Two helices against a thioredoxin-like fold: how single side chains shape a predicted interface

The surface covered here is a shallow, mixed patch where several loops of the target meet the edge of a strand. It offers a tyrosine and a proline to press against, small greasy side chains, exposed backbone, and a few charged residues around the rim. The target is a thioredoxin-like fold domain-containing protein from Haloglomus irregulare, and the sequence shown may be one domain of it. The binder is a minibinder of 93 residues: two long helices joined by an acidic loop. All structures and outcomes below were computed by a structure prediction model; no assay measured any of them.

Target sequence: MLAGCTGDAGGGVSGGDGEPWALPGHPALAGLDGQPVISPEPGEAPALVVGFEDPSCISCQRSEQGPLQKLQSDHVAAGELTFVYRGLPITYPWGRPATQALESTDAAVREAGAGRDAPAFWGLKDHYYAEREAFSVDNVHERTEAYLASETDRDAAAVVEAAREKRHDDQVSVDTDAAERADAVATPTFFLFREGEFRTTITGAQSYDVFASALEL

Starting binder sequence: MKKKKKEEKEALKAKQKARKKYKKQVKSLRSKMKNLMDELEDSDGDSDGDSDPDSDDIDEKKAKKVKRPKKKIDKLQEKITELHNTFKEQAQS

Co-folded model of the target and the binder:
């Protein structure tokens, strides 16, 4: 068998330290195949965080600009943690169009052959949080197009047109359905896993130490 | 023994009642948020209709009226988070 003989279990590594683990049947993990991921793939690192977030939510902004940055710089880069972003647009009306644009961007990078951690998706997500106060339902598409045109190599007009037409709304629904089954009633809600076991749920902008303790990082 | 089984049944009923109360509180807060969102979208359209050329104080009061619902929305979102964390802490102890 080629290099993909263990890929179905979420990893291509076996027999060494930090062996890949199979994703458990937790509802927060339903439908992950099409979701954006900061490498490594789910199950390849000892720890996994699945976050349900809303670009328009102030607590999501605070999490992303604080503890999540430290988790990414200290643990995702070291291969100790996988982070998955899932949309749950339940606060401001511009959150759902922004989430649809994120899904359209992810689809475009995948069609171009880029990995799930492609900068265009994650940069756009960060842009929504950095400029949260400036976004509204009246400007979300124009501002998204401007960002994608200036900061990425994507066809910004095509990506935004797909979002306006809701071509990827079924992927938004996969995420919101998973959130409902997992009882995620607020954003952000993070589901924490380690080595095949669900550890806890973290809701709101909590400290890095809460995440690191729950994940044994 | 019948006493232990009765105590377990009462504890389960209390946990179910607490969860139902918590879910009702979250629904109430979300309904308030939705009403504020609807008012915000309606006032955006009305704020452009220059039918009242009164003083700058009135325009500042209108601007504060639009900004105030956004602050309330953000605060309600934070209240939902606090309510959830309080409920989770009580359910685990």
């Amino acid at each position: 068998m080629l290099a993909g003989c263990t890929g179905d279990a979420g990893g291509g590594v076996s027999g060494g330290d930090g062996e890949p683990w199979a994703l458990p049947g937790h509802p927060a993990l339903a439908g992950l195949d099409g979701q954006p991921v900061i490498s490594p793939e789910p199950g390849e690192a000892p720890a996994l965080v699945v976050g349900f977030e809303d670009p328009s939510c102030i607590s999501c902004q605070r999490s992303e600009q604080g503890p999540l940055q430290k988790l990414q710089s200290d643990h995702v880069a070291a291969g100790e943690l996988t982070f998955v972003y899932r949309g749950l647009p339940i606060t401001y009306p511009w959150g759902r169009p922004a989430t649809q644009a994120l899904e359209s961007t992810d689809a475009a990078v995948r069609e171009a052959g880029a990995g799930r951690d492609a900068p265009a998706f994650w940069g756009l997500k960060d842009h929504y949080y950095a400029e949260r106060e400036a976004f509204s339902v009246d400007n979300v598409h124009e501002r998204t197009e401007a960002y994608l045109a200036s900061e990425t190599d994507r066809d910004a007009a095509a990506v935004v047109e797909a979002a306006r037409e809701k071509r990827h709304d079924d992927q938004v629904s996969v995420d919101t359905d998973a959130a409902e089954r997992a009882d995620a009633v607020a954003t952000p809600t993070f589901f924490l896993f380690r080595e095949g076991e669900f550890r806890t749920t973290i809701t709101g902008a909590q400290s890095y130490d809460v995440f690191a303790s729950a994940l044994e990082l | 023994m019948k006493k232990k089984k009765k105590e377990e049944k009462e504890a389960l009923k209390a946990k179910q009642k607490a969860r139902k109360k918590y879910k009702k509180q979250v629904k109430s807060l979300r309904s308030k948020m939705k009403n504020l969102m609807d008012e915000l979208e309606d006032s955006d359209g009305d704020s452009d209709g220059d039918s009242d050329p009164d003083s700058d104080d009135i325009d500042e009061k209108k601007a504060k009226k639009v900004k105030r619902p956004k602050k309330k929305i953000d605060k309600l979102q934070e209240k939902i988070t606090e309510l959830h964390n309080t409920f989770k802490e009580q359910a685990q102890s």

In the starting model, both binder helices lay on the patch. From helix 1, the binder's Arg19 formed a salt bridge with the target's Asp183, Arg30 hydrogen-bonded to the backbone of Val185, and Met37 rested on Thr91, Tyr92 and Pro93. From helix 2, Ile73 and Asp74 met Tyr92, Gln77 reached the backbone of Thr187, and Glu78 paired with Arg62. Further along, Thr81, His84, Asn85 and Lys88 lined up along the target strand from Thr200 to Thr203. Each design below changed one or two binder residues of the incumbent, the best design so far.

1. The first design put arginine in place of Glu78, in helix 2. The edit is predicted to be severely damaging, and the incumbent stayed as it was. Glu78 had formed a salt bridge with the target's Arg62. With arginine there, the model no longer gave a trustworthy placement of this side chain, so its new contacts cannot be read. The likely reason is charge: an attraction between opposites was replaced by two positive groups facing each other.

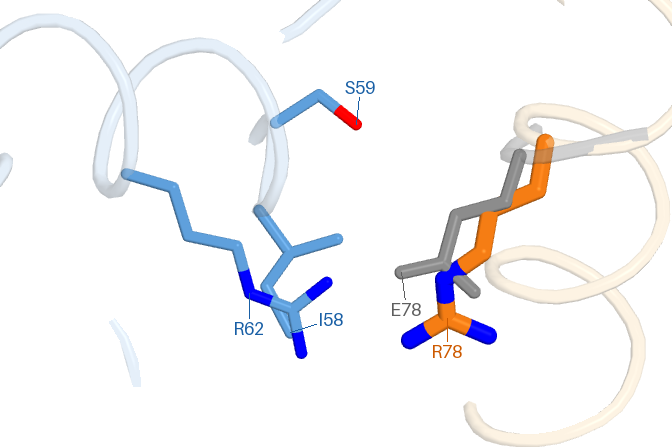
Arginine in place of the binder's Glu78, near the target's Ile58, Ser59 and Arg62, with the old side chain in gray, the new one in orange and the target's residues in blue. Throughout, dashed lines are the polar contacts of just the one model drawn; some don't hold up in repeat predictions, and the text doesn't count them.

2. This design carried two edits, tryptophan in place of Lys2 near the start of helix 1 and isoleucine in place of Thr81 in helix 2. Together they are predicted to boost binding, and the design became the incumbent. Residue 2 had no lasting contact with the target before or after. Thr81 had touched the target's Thr203; Ile81 touched both Thr203 and Gly204, and the binder's Arg30 now also lay against Val185. The larger, greasier isoleucine may account for the gain, but the two edits were not tested apart, so the credit remains shared.

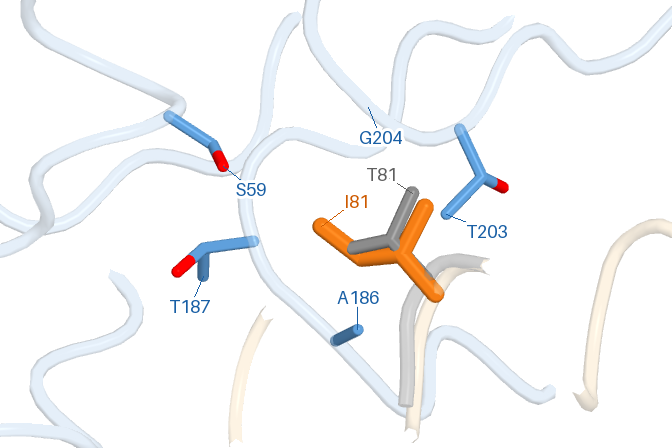
Isoleucine in place of the binder's Thr81, near the target's Ser59, Ala186, Thr187, Thr203 and Gly204.

3. Next came leucine in place of His84, in helix 2. It is predicted to be tolerated, with binding about level with the incumbent, which was kept. His84 had rested on the target's Val185 and Thr203 and hydrogen-bonded to Thr203. Leu84 kept only the contact with Val185. Elsewhere, Gln77 gained a hydrogen bond to Ser59 and Lys70 one to the backbone of Glu133, while Arg30 lost its hold on Val185. Leucine cannot replace the hydrogen bond, but it is greasy enough to stay against valine, which may be why little changed overall.

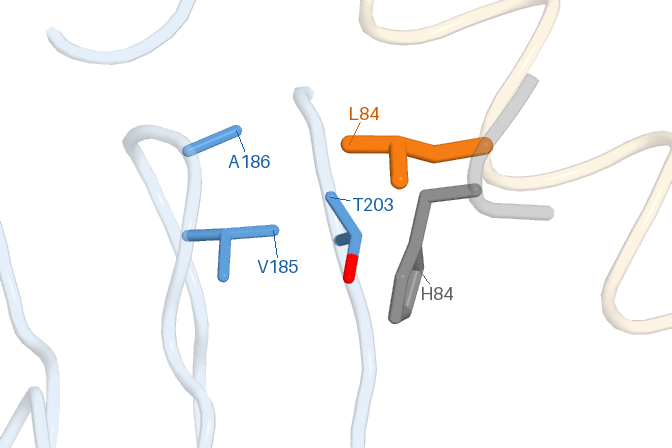
Leucine in place of the binder's His84, near the target's Val185, Ala186 and Thr203.

4. Threonine in place of Asn85, the neighboring residue in helix 2, is predicted to diminish binding. The incumbent was retained. The side chain of Asn85 had hydrogen-bonded to the backbone of the target's Thr203, whereas Thr85 made no lasting contact. Lys88 also lost its hydrogen bonds to Thr200 and to the backbone of Thr201, and Arg30 its contact with Val185. Threonine is shorter than asparagine and has no amide group, so it probably could not stand in for it at the strand.

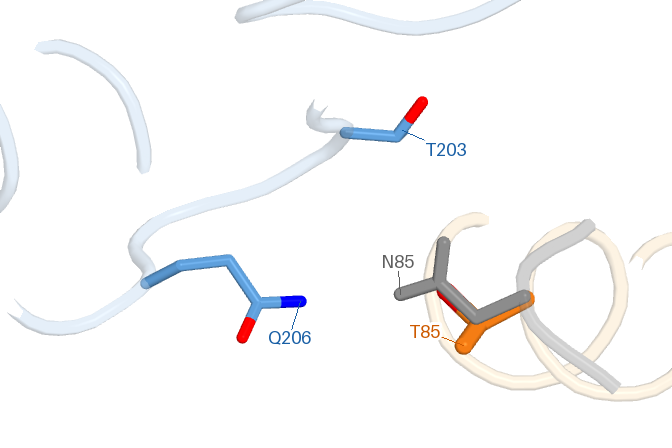
Threonine in place of the binder's Asn85, near the target's Thr203 and Gln206.

5. Glutamate in place of Asp74, in helix 2, kept the negative charge and added length. The edit is predicted to be damaging, so the incumbent did not change. Asp74 had touched the target's Ile58, hydrogen-bonded to Tyr92 and formed a salt bridge with Arg132. Glu74 kept the hydrogen bond to Tyr92 and rested on that ring, but lost the other two contacts. The nearby salt bridge between Glu78 and Arg62 also disappeared. New contacts did form in helix 1, from Lys23 to Asp183, Val26 to Val185 and Leu40 to Pro93, evidently without making up the difference. Since the charge was unchanged, the extra length is the likelier problem.

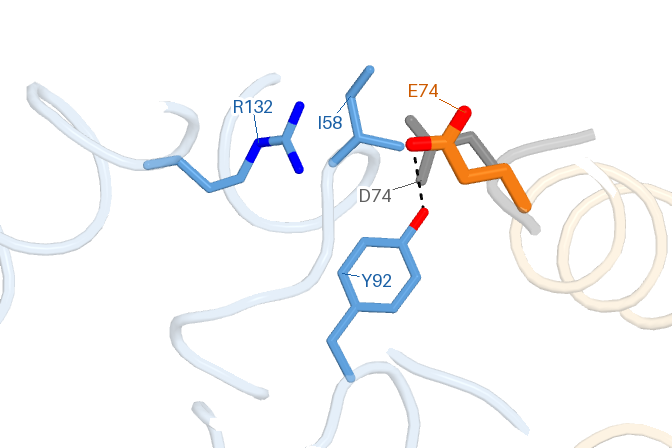
Glutamate in place of the binder's Asp74, near the target's Ile58, Tyr92 and Arg132.

6. At the middle of helix 2, histidine took the place of Gln77. Binding is predicted to improve, and this design became the incumbent. Gln77 had touched the target's Cys57 and hydrogen-bonded to the backbone of Thr187. His77 kept that hydrogen bond, added one to the side chain of Thr187, and lay against Ala186 and Thr187 instead of Cys57. Arg30 shifted as well, leaving Val185 for Ile90 and its backbone. Histidine's ring offers both a flat face for packing and polar nitrogens, a combination that seems to suit this small, partly polar spot.

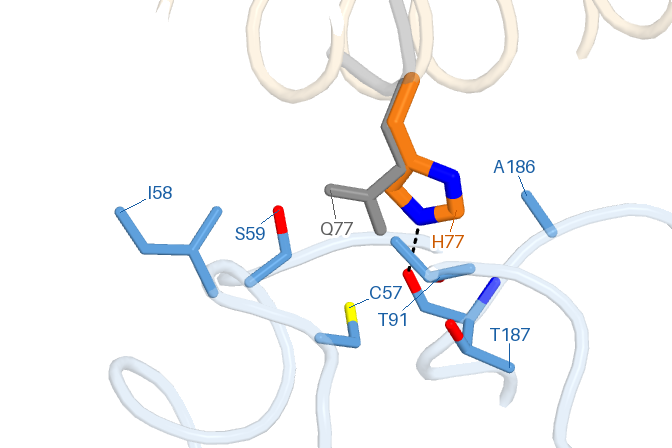
Histidine in place of the binder's Gln77, near the target's Cys57, Ile58, Ser59, Thr91, Ala186 and Thr187.

7. Two edits in helix 1 were tried together: aspartate in place of Met37 and tyrosine in place of Leu40. The pair is predicted to be tolerated, leaving binding about the same and the incumbent in place. Met37 had covered the target's Thr91, Tyr92 and Pro93, but Asp37 touched only Pro93. Leu40 had rested on Tyr92, and Tyr40 made no lasting contact. His77 gained a contact with Ile90. So much lost packing might have been expected to cost more, and the contacts do not explain why it did not. Nor can the pair show whether one edit offset the other.

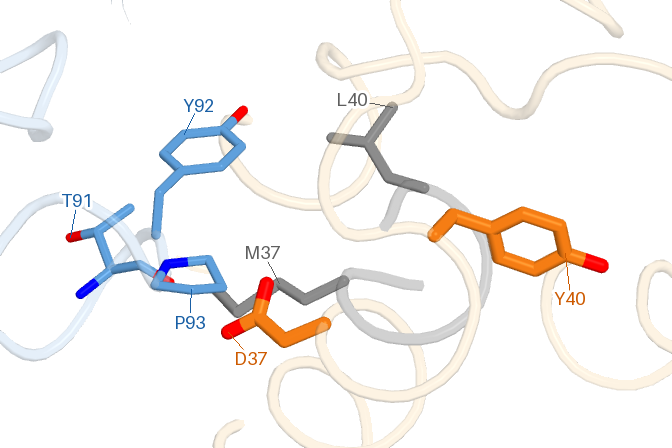
Aspartate in place of the binder's Met37 and tyrosine in place of its Leu40, near the target's Thr91, Tyr92 and Pro93.

8. Serine in place of Glu41, also in helix 1, is predicted to leave binding essentially unchanged. The incumbent was not replaced. Glu41 had lain against the target's Pro93, and the smaller Ser41 made no lasting contact. A charged side chain has little to gain from a proline, which may be why the loss hardly mattered.

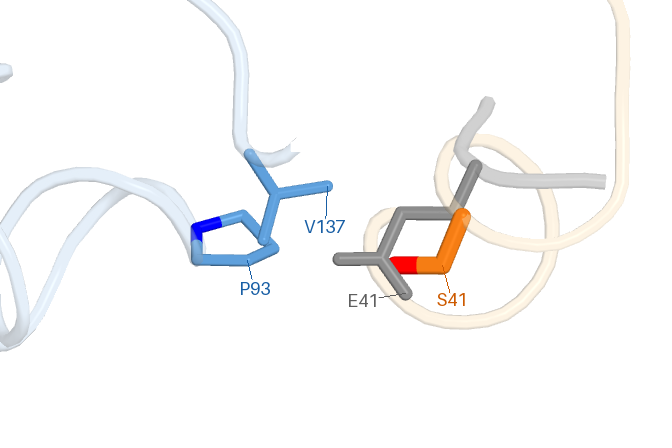
Serine in place of the binder's Glu41, near the target's Pro93 and Val137.

9. This design combined isoleucine in place of Met37 with tryptophan in place of Asp74, one edit in each helix. Binding is predicted to stay about the same, and the incumbent was carried on. Ile37 kept the target's Thr91 and Pro93 but lost Tyr92. Trp74 still touched Ile58 but gave up the hydrogen bond to Tyr92, and the salt bridge between Glu78 and Arg62 was lost too. In return, Val26 met Val185, Leu40 met Pro93 and His77 met Thr91. These gains may have balanced the losses, though the paired edits hide what each did alone.

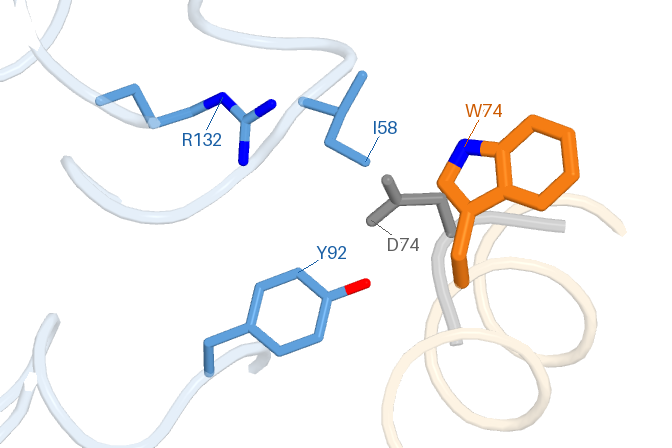
Tryptophan in place of the binder's Asp74, near the target's Ile58, Tyr92 and Arg132.

10. Leucine in place of His77 returned to the middle of helix 2. It is predicted to diminish binding, and the incumbent stood. His77 had hydrogen-bonded to both the side chain and the backbone of the target's Thr187 while resting on Ala186 and Thr187. Leu77 lost all of this and touched Cys57 instead. Leucine's side chain cannot form hydrogen bonds, so it probably left the polar groups at this spot without a partner.

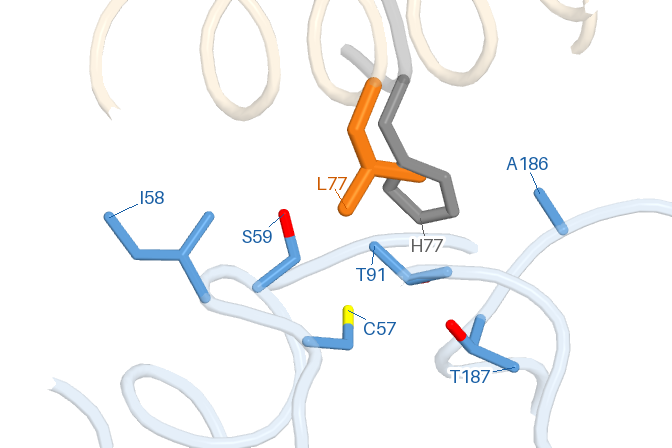
Leucine in place of the binder's His77, near the target's Cys57, Ile58, Ser59, Thr91, Ala186 and Thr187.

11. Near the end of helix 1, glutamate replaced Asp44. The edit is predicted to be advantageous, and the design became the incumbent. Asp44 had made no lasting contact with the target. Glu44 rested on Ser136 and Val137 and hydrogen-bonded to the backbone of Val137. Elsewhere the contacts were partly exchanged: Val26 met Val185, Leu40 met Pro93 and Met37 moved from Tyr92 to Ile90, while Arg30 and Lys70 each lost a hydrogen bond. As the charge did not change, the longer side chain's reach is the likeliest source of the gain.

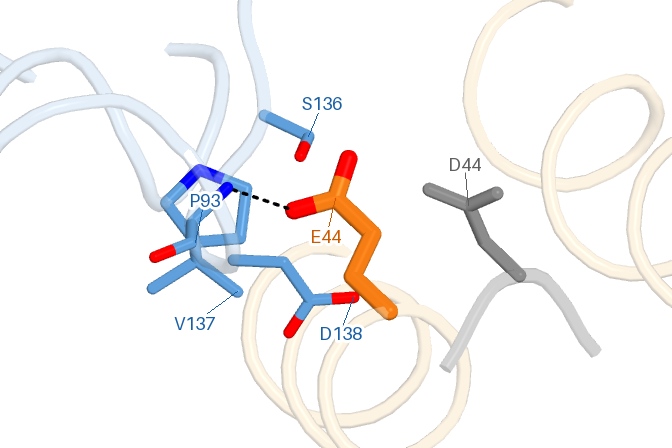
Glutamate in place of the binder's Asp44, near the target's Pro93, Ser136, Val137 and Asp138.

12. Two edits in helix 2 followed, threonine in place of Ile80 and arginine in place of Lys88. Together they are predicted to be damaging, and the incumbent was kept. Thr80 still touched the target's Val185, as Ile80 had. Arg88 kept the hydrogen bond to the backbone of Thr201 but lost the one to Thr200. Farther off, Lys62 lost its salt bridge with Asp138, while His77 gained a hydrogen bond to Thr187. Threonine is less greasy than isoleucine and may serve valine less well, but this design cannot separate that effect from the change at 88.

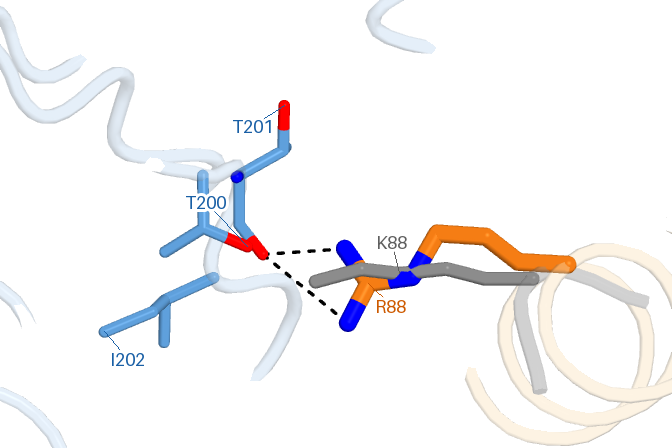
Arginine in place of the binder's Lys88, near the target's Thr200, Thr201 and Ile202.

13. Glycine in place of His84 is predicted to diminish binding, and the incumbent remained. His84 had touched the target's Val185 and Thr203 and hydrogen-bonded to Thr203; Gly84 made no lasting contact. Next to it, Asn85 lost its hydrogen bond to the backbone of Thr203. Glycine has no side chain to fill the space, and it tends to loosen a helix, which could have disturbed its neighbor. Leu84, tried earlier, had held on to Val185 and cost little, so some bulk here seems to matter more than the histidine itself.

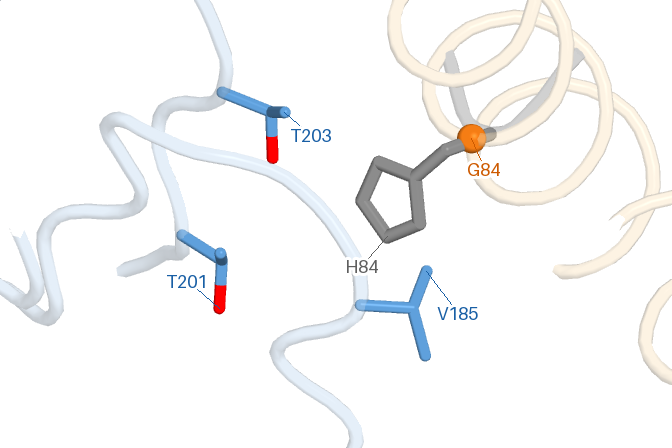
Glycine in place of the binder's His84, near the target's Val185, Thr201 and Thr203.

14. Arginine in place of Ser47 fell in the acidic loop between the helices. Predicted binding barely moved, and the incumbent was unchanged. Neither side chain had a lasting contact with the target. Even a long, charged residue apparently found no partner from here.

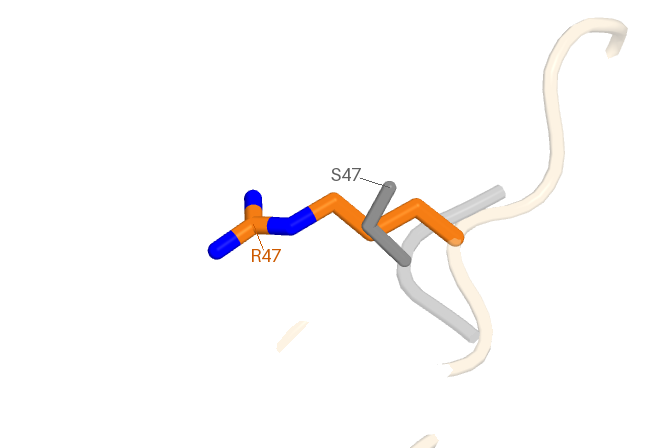
Arginine in place of the binder's Ser47, with no target residue close enough to be drawn.

15. Serine in place of Met1 was paired with aspartate in place of Lys88. The two are predicted to be tolerated together, and the incumbent held its place. Residue 1 had no lasting contact in either version. Lys88 had hydrogen-bonded to the target's Thr200 and to the backbone of Thr201, and Asp88 lost both. Aspartate is shorter and oppositely charged, so the loss is unsurprising; that it cost nothing suggests those bonds added little.

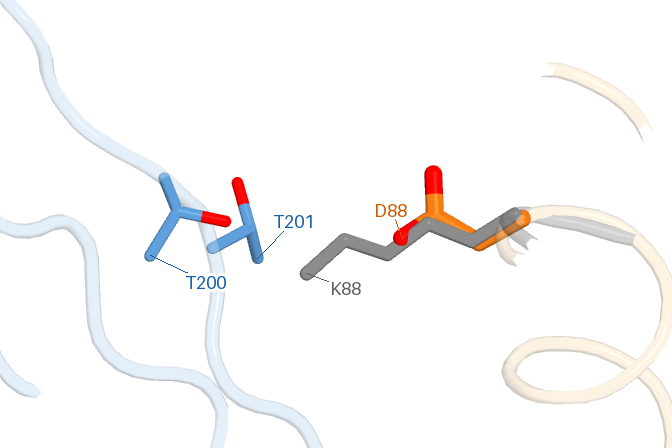
Aspartate in place of the binder's Lys88, near the target's Thr200 and Thr201, in the design that also changed Met1.

16. Aspartate in place of Lys88 was then tried alone. Again the edit is predicted to make no real difference, and the incumbent stayed. The same hydrogen bonds to Thr200 and to the backbone of Thr201 were lost. With residue 1 left as methionine, the result belongs to position 88 itself: the lysine appears dispensable, perhaps because its bonds lie at the edge of the interface.

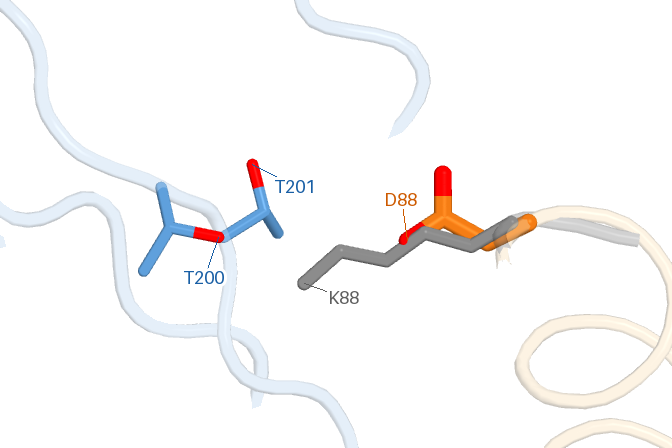
Aspartate in place of the binder's Lys88 as the only edit, near the target's Thr200 and Thr201.

17. Back in the loop, alanine replaced Asp48. The change is predicted to be neutral, and the incumbent was left alone. Neither residue had a lasting contact with the target. Removing a negative charge here seems to matter little when nothing on the target is within reach.

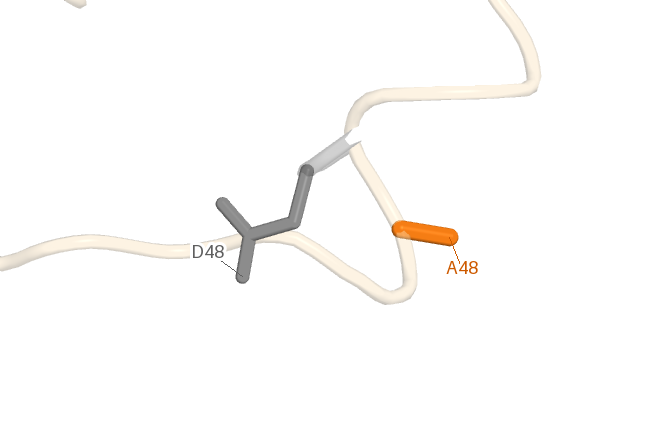
Alanine in place of the binder's Asp48, with no target residue close enough to be drawn.

18. The last design put tyrosine in place of His77. It is predicted to be damaging, so the incumbent survived. His77 had rested on the target's Thr91, Ala186 and Thr187 and hydrogen-bonded to the backbone of Thr187. Tyr77 kept that bond, gained one to the side chain of Thr187 and touched Cys57, but lost Ala186. In helix 1, Val26 lost Val185 and Leu40 lost Pro93, while Arg30 regained its hydrogen bond to the backbone of Ile90. Hydrogen bonding was therefore not what was missing. Tyrosine is bulkier than histidine, and a poorer fit is the likelier reason.

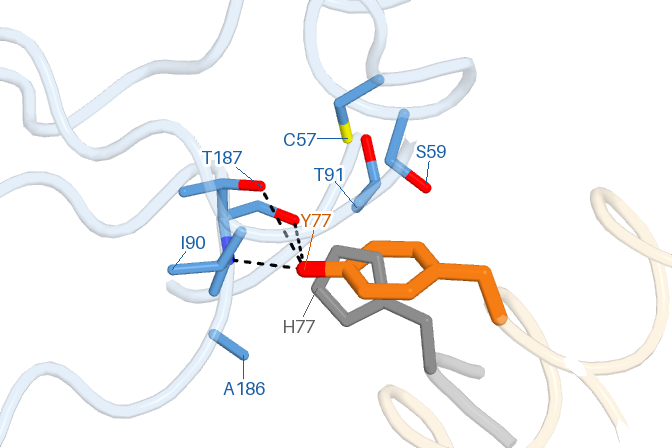
Tyrosine in place of the binder's His77, near the target's Cys57, Ser59, Ile90, Thr91, Ala186 and Thr187.

The best design overall was thus the one with glutamate at 44, which also carried Trp2, Ile81 and His77 from earlier. It is predicted to bind far better than the starting design, and its modelled interface is a confident one. Whether it binds in reality is unknown.

Final binder sequence: MWKKKKEEKEALKAKQKARKKYKKQVKSLRSKMKNLMDELEDSEGDSDGDSDPDSDDIDEKKAKKVKRPKKKIDKLHEKIIELHNTFKEQAQS

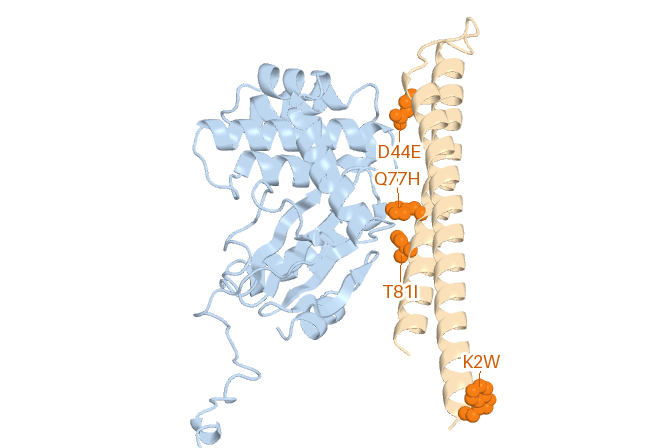
The whole final complex, with the target in pale blue, the binder in pale orange and the side chains that differ from the start as orange spheres.

What this target wants from a binder, as far as the predictions show, is a close match of size and polarity along helix 2, with support from helix 1. At position 77, facing Thr91, Ala186 and Thr187, they favor histidine: glutamine, leucine and tyrosine all fared worse, so neither hydrogen bonding nor bulk alone is enough. At 85, they favor asparagine, whose side chain holds the backbone of Thr203, over threonine. Position 84 needs a side chain that can rest on Val185; histidine and leucine both served, but glycine did not.

Charge and length matter at the rim. Position 78 should stay negative opposite Arg62, since arginine there was the most harmful edit. Position 74, beside Tyr92, favors aspartate over glutamate; tryptophan was tolerated there, but only alongside a change at 37. Position 44 favors glutamate, long enough to reach Val137, over aspartate.

Other lessons are less certain. Isoleucine at 81, against Thr203 and Gly204, looks helpful but arrived together with Trp2. Isoleucine at 80, near Val185, is probably worth keeping, because the design that lost it did worse and aspartate at 88 showed that Lys88 can be spared. Arginine at 88 was never tested alone, however. Met37 and Leu40 cover the Thr91 to Pro93 stretch, yet the paired edits there cost little. Glu41 and the loop residues 47 and 48 tolerated change, so they are better places to adjust other properties than to seek affinity. Above all, the predictions advise against placing positive charge near Arg62, removing the side chain at 84, or trading the histidine at 77 for something purely greasy or larger.